# Mutations in a minibinder against a Hymenobacter TonB-dependent receptor plug domain-containing protein

The target was a TonB-dependent receptor plug domain-containing protein from Hymenobacter.

Target sequence: MKLLLLAYSLLGPPCKVYTTVAASDAWIVATQQLSLKKQVAAVRQRLACDARVRGPVPAAAVCVPCLTAEGQRAFRAAQEKQRQAEANDPRPVGVVLLYMIDGQVVVPADTLRWQPLVARRQIKEVSLLASEKAVAIGGARAQNGMVFITTRQP

Starting minibinder sequence: GIEFSRHEDILRVRLEDDGEHEDFDVDTNGSAEDKRKIREFLRFILRRFAEDQGLDVDYYHRRLDRYLQ

Predicted starting complex, target first:
């Protein structure tokens, strides 16, 4: 029993899933009260956890007017494929934040894009915005909140 | 294309292509910190759109910066 529990714990802790914007906003406000070091740790964990949540396709990875016709078709095909796959996918639906890392918008599910940015670099600064202020800055795509991450000195 | 229009303290940045558009309405009278975040976000969006459309990225970045001084 104890050896089985130890092996189970090596699979990593479960991620908390925020099912409402209000619960996610409460996490943001609480995180803002922490020291920089603790904010960085919390944001690293939240970003990794957001990668495991089923949410709407983040608009931040896709500026629909910015895509070519081929890119728009691929985006829509991927959305439809995702929707169909979700019928068989038990992952929780939840609130996913909009991430800016060194001036680049990052989709949490695209781990290959953001892991090199945050894994090989020291995070120098984080700034978290709850939903209302985030919308005022980033519009509808920021409706769930935003996180700004700086990995290098200005 | 990209269109900037201003009414009082609100700057509208419009991205338009083939009859579709997306608008970003920005308060130009906000705090310096808020304007810095807005600038960071919109510079990314404008770069991606301008590159896709073959437009001058630096020109639109300078216009945005002027509004958000």
């Amino acid at each position: 029993m104890k050896l089985l529990l130890l092996a189970y714990s090596l699979l990593g802790p479960p991620c908390k899933v925020y099912t409402t914007v209000a619960a996610s906003d409460a996490w943001i406000v609480a995180t803002q009260q922490l020291s920089l070091k603790k904010q960085v740790a919390a944001v690293r964990q939240r970003l990794a956890c957001d990668a495991r949540v089923r949410g709407p396709v983040p608009a931040a990875a896709v500026c629909v007017p910015c895509l070519t016709a081929e890119g728009q078709r691929a985006f829509r095909a991927a959305q439809e494929k995702q929707r169909q796959a979700e019928a068989n996918d038990p992952r929780p639906v939840g609130v996913v934040l909009l991430y800016m890392i060194d001036g680049q918008v990052v989709v949490p599910a695209d781990t290959l894009r953001w892991q090199p940015l945050v894994a090989r670099r020291q995070i120098k600064e984080v700034s978290l915005l709850a939903s209302e202020k985030a919308v005022a800055i980033g519009g509808a795509r920021a409706q769930n909140g935003m996180v700004f991450i700086t990995t290098r000195q200005p | 294309g990209i269109e900037f229009s201003r009414h009082e303290d609100i700057l509208r940045v419009r991205l338009e292509d083939d009859g579709e558009h997306e608008d970003f309405d920005v308060d130009t009278n906000g705090s310096a910190e808020d304007k810095r975040k807005i600038r960071e976000f919109l510079r990314f969006i404008l770069r991606r759109f301008a590159e896709d459309q073959g437009l001058d990225v630096d020109y639109y970045h300078r216009r945005l910066d002027r509004y958000l001084q």

All structures here were predicted, and every binding outcome was computed from them rather than measured.

## Round 1: F24E

F24E, in the binder's third strand, scored below the starting design. The phenylalanine had only grazed target R141, and with glutamate there the binder could not be placed reliably. An acid near an arginine looks attractive, but the result suggested that this position was better served by an aromatic ring, perhaps partly to support the binder's own fold. The starting design remained the incumbent.

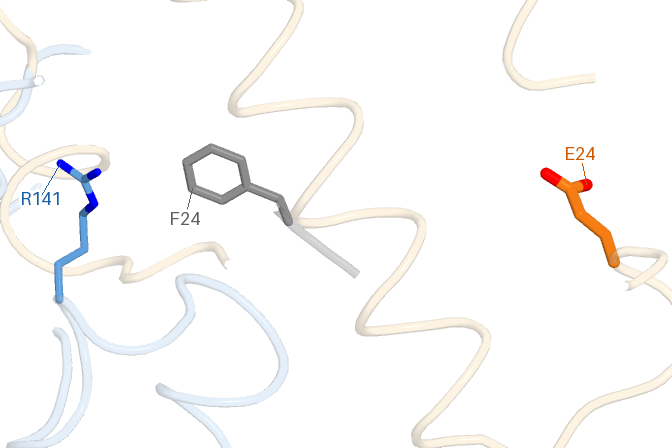
F24E laid onto the earlier pose, with the old side chain in gray, the new one in orange and target R141 in blue. Here and below, any dashes link polar atoms that lie close in one sampled model; the text counts only contacts that most of the models share.

## Round 2: G30L

Computed binding went up with G30L, in a binder loop. Neither glycine nor leucine held a steady contact with the target, so the contacts did not explain the gain. Leucine allows fewer backbone conformations than glycine and may have steadied the loop leading into the first helix. This variant became the incumbent.

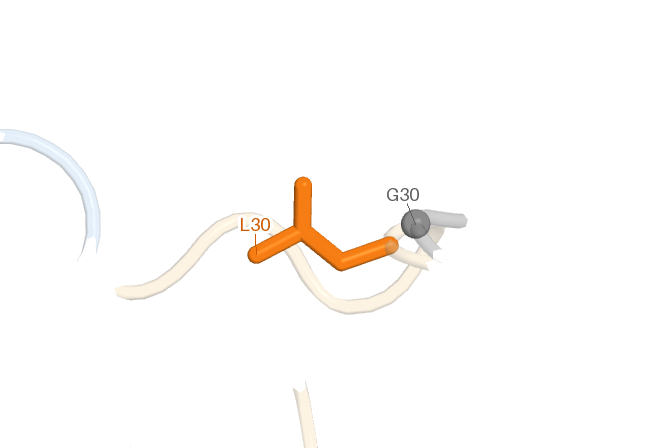
G30L, with no target residue near enough to be drawn.

## Round 3: D27A

D27A, in the third strand, was predicted to be harmful. The aspartate had made no lasting contact with the target, yet the alanine variant lacked a dependable binding pose. No lost interaction across the interface accounted for this, and the incumbent stayed as it was.

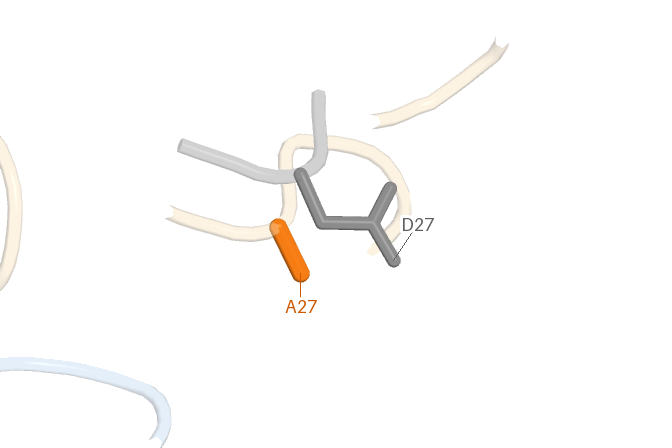
The site of D27A, with no target residue in drawing range.

## Round 4: E22F, E40W and Q53W

Together, E22F in the third strand and E40W and Q53W in the first helix sent computed binding sharply down. Binder E22 had formed a salt bridge with target R141. Binder E40 had rested against target M100, G103 and F148 and hydrogen-bonded to the G103 backbone, while binder Q53 had just brushed target C66.

With three large aromatics in their place, no convincing complex emerged. Lost charge pairing and crowding were both plausible causes, but the blame could not be divided. None of the mutations was kept.

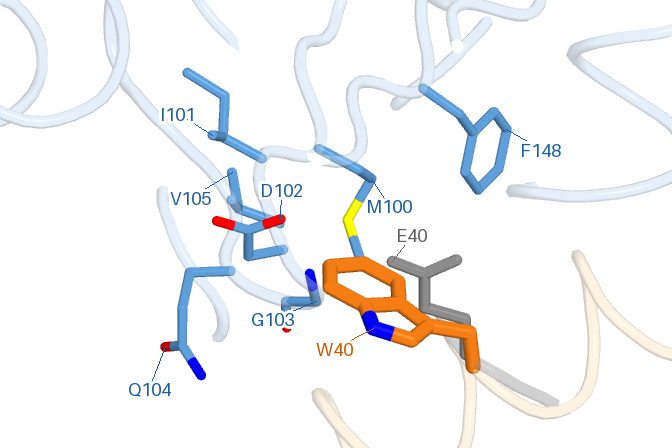
E40W overlaid on the earlier pose, among target residues including M100, G103 and F148.

## Round 5: K37A and F41V

The first-helix pair K37A and F41V scored far below the incumbent and was dropped. Binder K37 had lain against target L129, I137 and F148, a reminder that lysine's long hydrocarbon stem can cover nonpolar surface. Binder F41 had met target G138 and M146. Shortening both side chains probably left this hydrophobic patch poorly covered, and the variant found no settled position on the target.

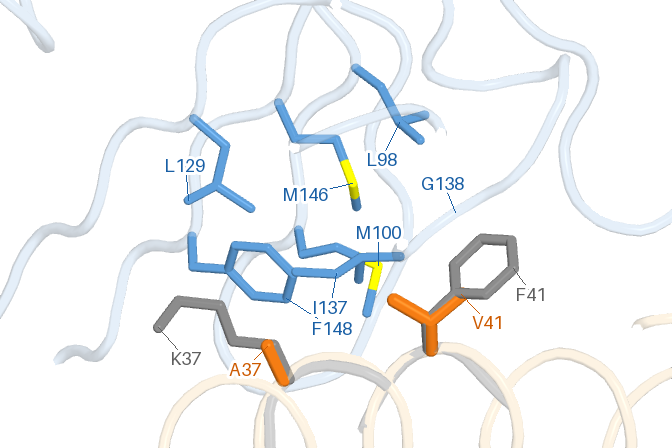
K37A and F41V on the earlier pose, facing target residues including L129, I137, G138, M146 and F148.

## Round 6: E22S and E33D

E22S in the third strand, with E33D in the first helix, was predicted to be strongly deleterious. Serine could not replace the salt bridge from binder E22 to target R141, whereas binder E33 had only skimmed target S127 and kept its charge as aspartate. The variant's placement was uncertain. The missing salt bridge was the likelier cause, although neither mutation was tested alone. Both were discarded.

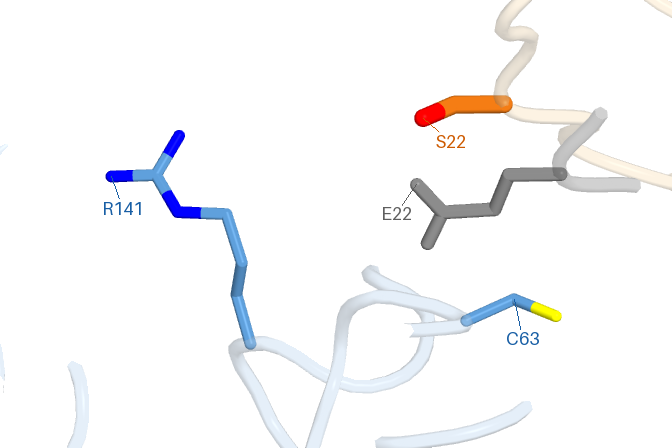
E22S beside target C63 and R141.

## Round 7: E22D, D34H and E40K

Computed binding fell steeply when E22D in the third strand was combined with D34H and E40K in the first helix. Binder E22 had paired with target R141, and binder D34 had paired with target K133 while touching I137. Binder E40 had occupied the site formed by target M100, G103 and F148.

The mutations shortened one acid, removed another and reversed the charge of the third, leaving no reliable pose. The binder may have lost its electrostatic match to the target's basic residues. The incumbent was retained.

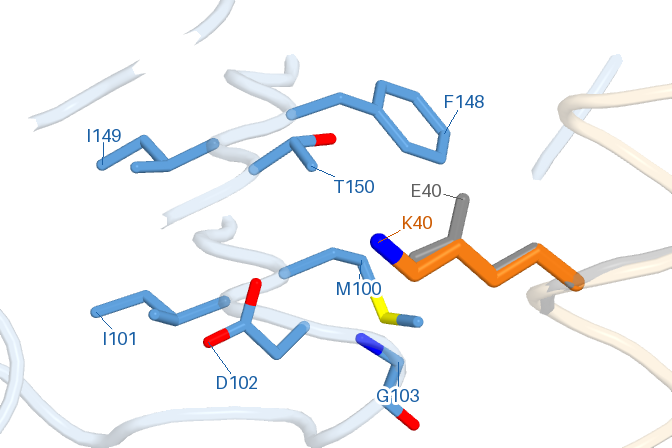
E40K superimposed on the earlier pose, near target M100, D102, G103 and F148.

## Round 8: E40F

On its own, E40F in the first helix was predicted to destabilize the complex severely. Glutamate had fitted against target M100, G103 and F148, but the phenylalanine variant could not be positioned with confidence and was set aside. The methionine and phenylalanine make this target site look hydrophobic, yet it also borders the polar backbone of a loop. A rigid, bulky ring probably suited that edge poorly.

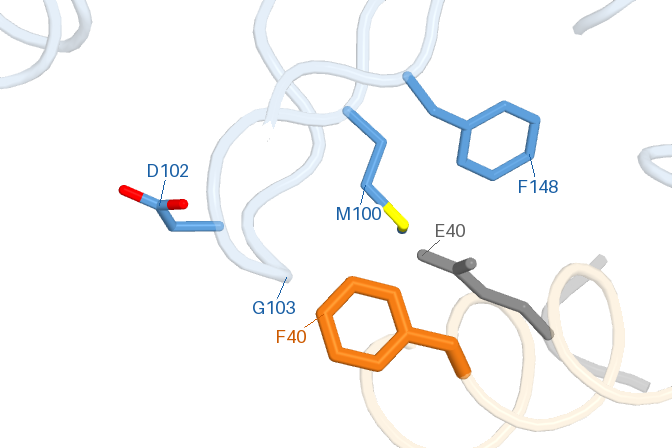
E40F with target M100, D102, G103 and F148.

## Round 9: L15R and E33L

A variant carrying L15R in the second strand and E33L in the first helix scored below the incumbent. The original residues had made only glancing contacts, binder L15 with target C66 and binder E33 with target S127, which hardly explained why the pose became uncertain. Exchanging nonpolar and charged side chains may have disturbed the binder itself. Neither mutation was carried forward.

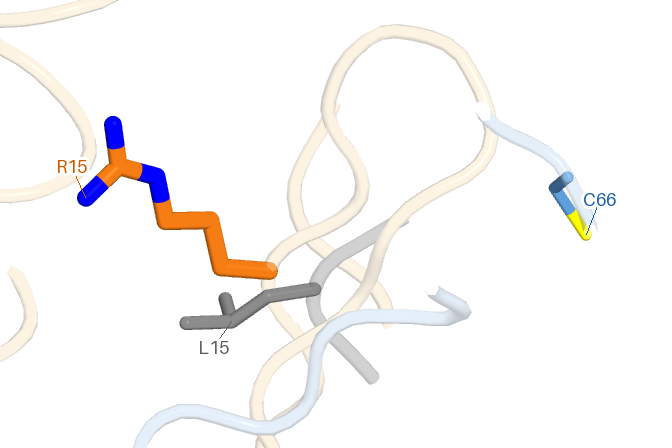
L15R next to target C66.

## Round 10: F41G and R48H

F41G and R48H, both in the first helix, were predicted to be very harmful. Binder F41 had covered target G138 and M146, while binder R48 had scarcely reached target A61. No trustworthy pose remained. Glycine removes the whole ring and tends to weaken a helix, making F41G the more probable culprit, though the pairing left that unproven. The incumbent stood.

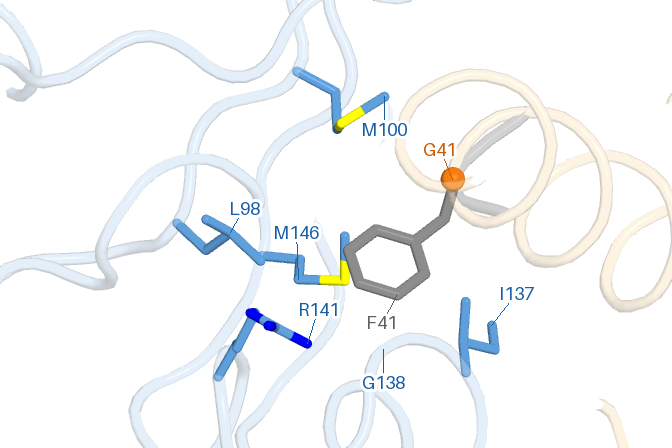
F41G laid onto the earlier pose, with target residues including L98, M100, G138 and M146.

## Round 11: D17P and I38A

D17P in the second strand and I38A in the first helix were together predicted to be beneficial. Binder D17 had lightly touched target P65, C66 and L67, whereas proline made no steady contact. Binder I38 had pressed against target I137, which alanine only just reached.

Thinner contacts did not explain a gain. A smaller residue at binder position 38 may have let the target's helix sit more comfortably, but its effect could not be separated from the proline's. Both mutations joined G30L in the incumbent.

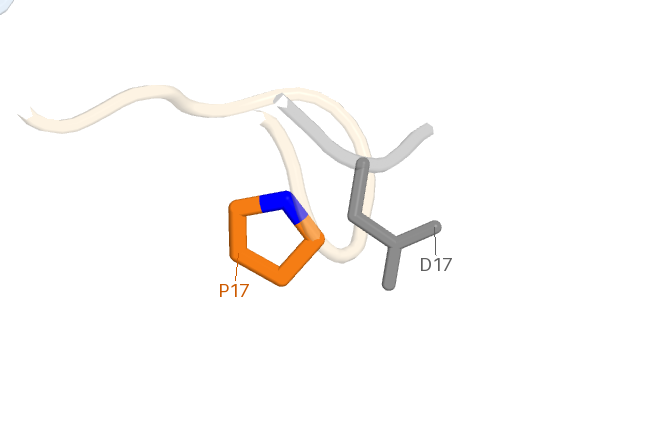
D17P, with the old binder laid onto the new pose and no target residue close enough to show.

## Round 12: H21M and K37I

With H21M in the third strand and K37I in the first helix, computed binding went far down. Binder H21 had been in marginal contact with target A61. Binder K37 had hydrogen-bonded to target S127 while lying along L129, I137 and F148.

Isoleucine is hydrophobic but has neither lysine's reach nor its polar tip, which may be why no clear pose was found. A contribution from H21M could not be excluded, and the pair was rejected.

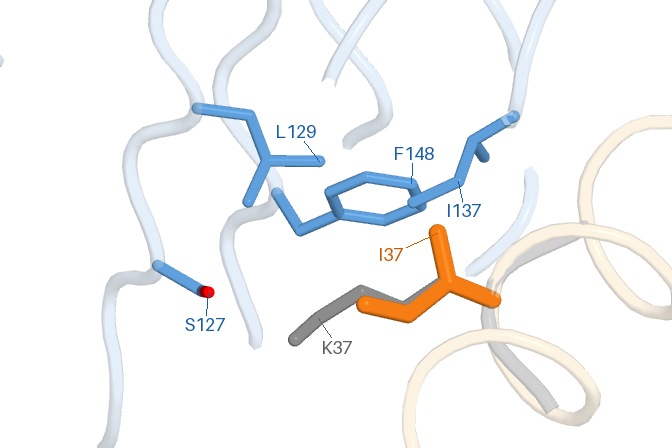
K37I overlaid on the earlier pose, with target S127, L129, I137 and F148.

## Round 13: D34W

D34W, early in the first helix, was predicted to destabilize the complex. Aspartate had formed a salt bridge with target K133 and touched I137. Tryptophan instead settled against target S127, L129 and F148, and the binder shifted.

In the new position, binder K37 gained a salt bridge with target E125 but left target I137. Binder F41 reached target M100, binder E40 lost target F148, and binder E33 came close to the like charge of target E125. The new contacts apparently did not repay the disruption, so D34 stayed.

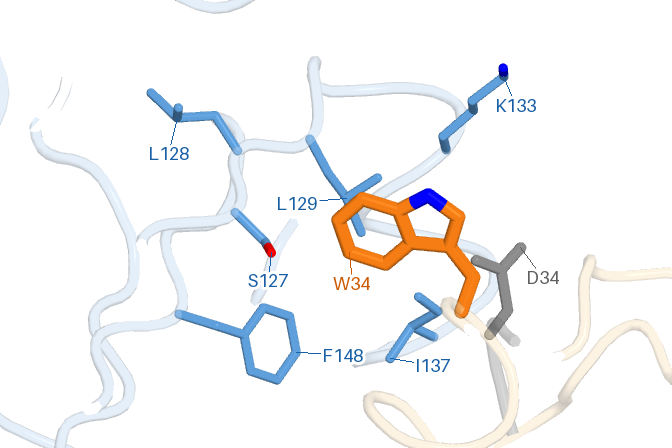
D34W among target residues including S127, L129, K133, I137 and F148.

## Round 14: P17D and F44Y

P17D, restoring the second strand's aspartate, and F44Y, in the first helix, together scored above the incumbent. Neither residue at binder position 17 held a steady target contact, and tyrosine lay on target Q104 and V105 just as phenylalanine had. The contacts therefore offered no explanation, and neither mutation could be credited alone. The new incumbent differed from the start by G30L, I38A and F44Y.

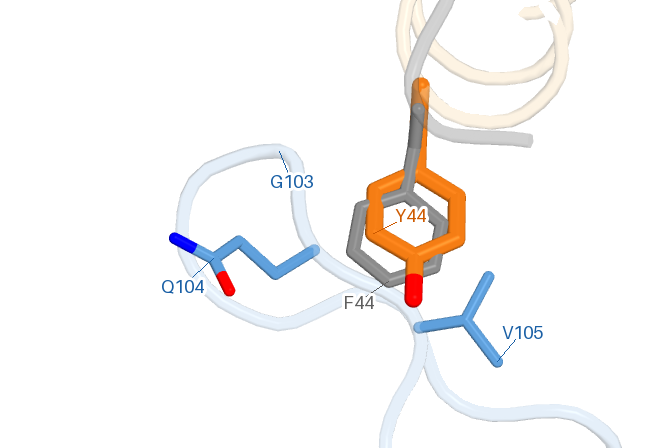
F44Y beside target G103, Q104 and V105.

## Round 15: D27A, A38S and Y44F

Computed binding rose with the combination of D27A in the third strand and A38S and Y44F in the first helix. Where binder D27 had only grazed target A136, A27 nestled against it and formed a backbone-to-backbone hydrogen bond. Binder S38 kept alanine's contact with target I137 and added a hydrogen bond to that residue's backbone. Binder F44 stayed on target Q104 and V105. Elsewhere, binder V26 gained contact with target I137 and G138, and binder F41 with target M100.

Small side chains seemed to permit a close approach to the backbone of the target's helix. Since D27A alone had scored below the incumbent in round 3, when binder position 38 was still isoleucine, its effect probably depended on the surrounding sequence. All three mutations were carried forward.

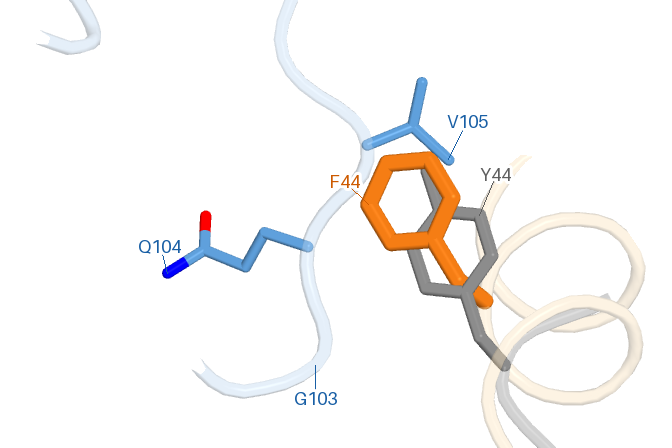
Y44F with target G103, Q104 and V105.

## Round 16: E40D

E40D, in the first helix, was predicted to be neutral. The shorter acid gave up glutamate's contacts with target G103 and F148, including the backbone hydrogen bond, and only brushed M100. Those interactions thus appeared dispensable in this design, suggesting that the trouble with E40F had been added bulk or lost charge. The incumbent kept E40.

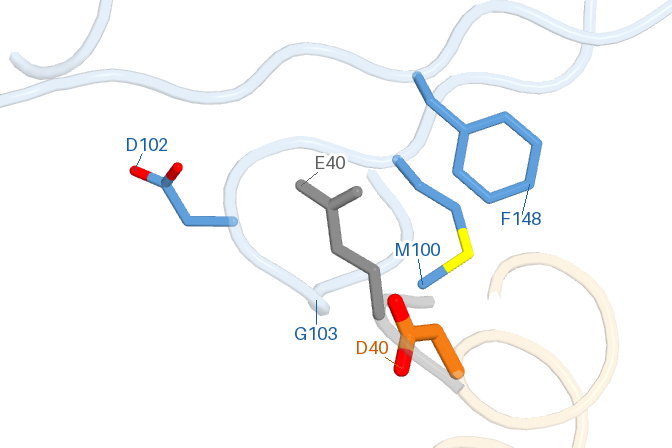
E40D near target M100, D102, G103 and F148.

## Round 17: D34E

Computed binding was essentially unchanged by D34E in the first helix. Glutamate preserved both the salt bridge with target K133 and the packing against K133 and I137. One like-charge approach appeared, between binder E33 and target E125, while another disappeared, between binder R48 and target R113. Either acid seemed adequate here, and D34 was retained.

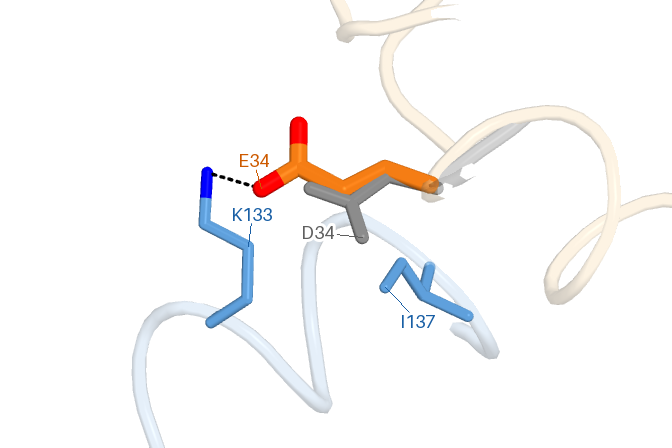
D34E alongside target K133 and I137.

## Round 18: S38A, F44I and I45P

The first-helix mutations S38A, F44I and I45P scored far below the incumbent. Alanine removed the hydroxyl that had bonded to the backbone of target I137, and isoleucine replaced the ring on target Q104 and V105. Binder I45 had made little contact with target R141, but proline within a helix interrupts its backbone hydrogen bonding. A distorted helix was one plausible reason, among these three changes, for the lack of a credible pose. None was kept.

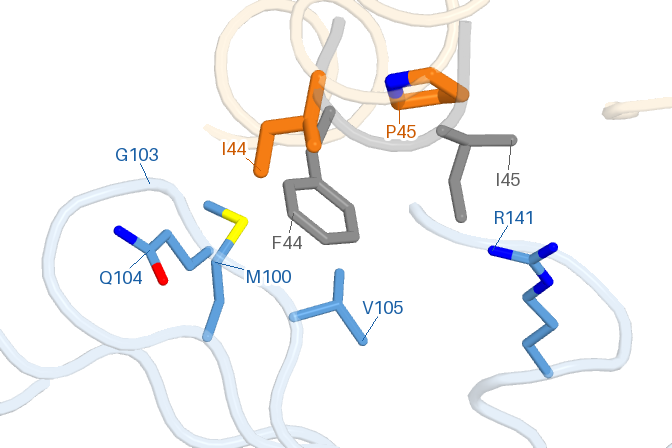
F44I and I45P on the earlier pose, with target M100, G103, Q104, V105 and R141.

## The final design

The best design overall was the incumbent from round 15, which scored far above the start and had a confidently predicted interface. Its net mutations were D27A, G30L and I38S.

Final sequence: GIEFSRHEDILRVRLEDDGEHEDFDVATNLSAEDKRKSREFLRFILRRFAEDQGLDVDYYHRRLDRYLQ

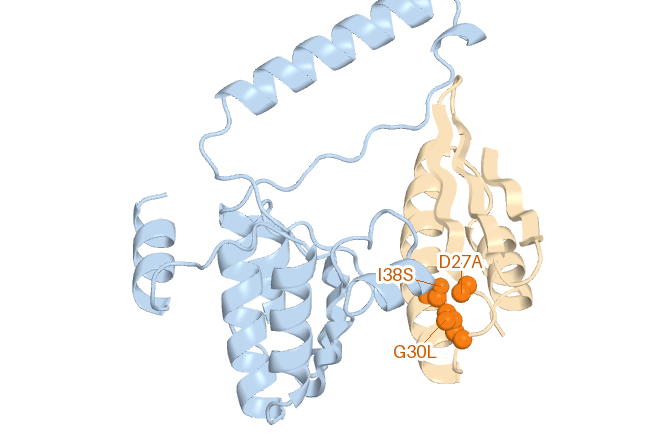
The whole final complex, with the target in pale blue, the binder in pale orange and the side chains that differ from the start as orange spheres.

## What the predictions favored

The modelled interface rested on the binder's first helix and third strand. In the helix, the predictions favored a large hydrophobic residue at position 41, where phenylalanine covered target L98, M100, V105, G138 and M146, and an aromatic ring at 44 against target Q104 and V105. Binder K37 supplied a long stem for target I137 and F148 and a polar tip for S127. Every variant that shortened binder residue 37 or 41 scored far lower, though each carried another mutation.

Around target A136 to G138, the best combination had small binder residues at 27 and 38, both hydrogen-bonding to the target's backbone, with nonpolar V26 and L30 alongside. At the other end of the third strand, binder H21 made backbone hydrogen bonds with target A61, and binder E20 lay against target V62.

The predictions also favored acids at three binder positions. E22 paired with target R141, which binder F24 also rested against, although E22 was never changed alone. Position 34, facing target K133, accepted aspartate or glutamate, as did position 40.

The single mutations argued against a bulky aromatic at binder position 34 or 40 and against an acid at 24. With less certainty, the combined ones argued against removing the acid at 22, trimming 37 or 41, and placing proline in the binding helix.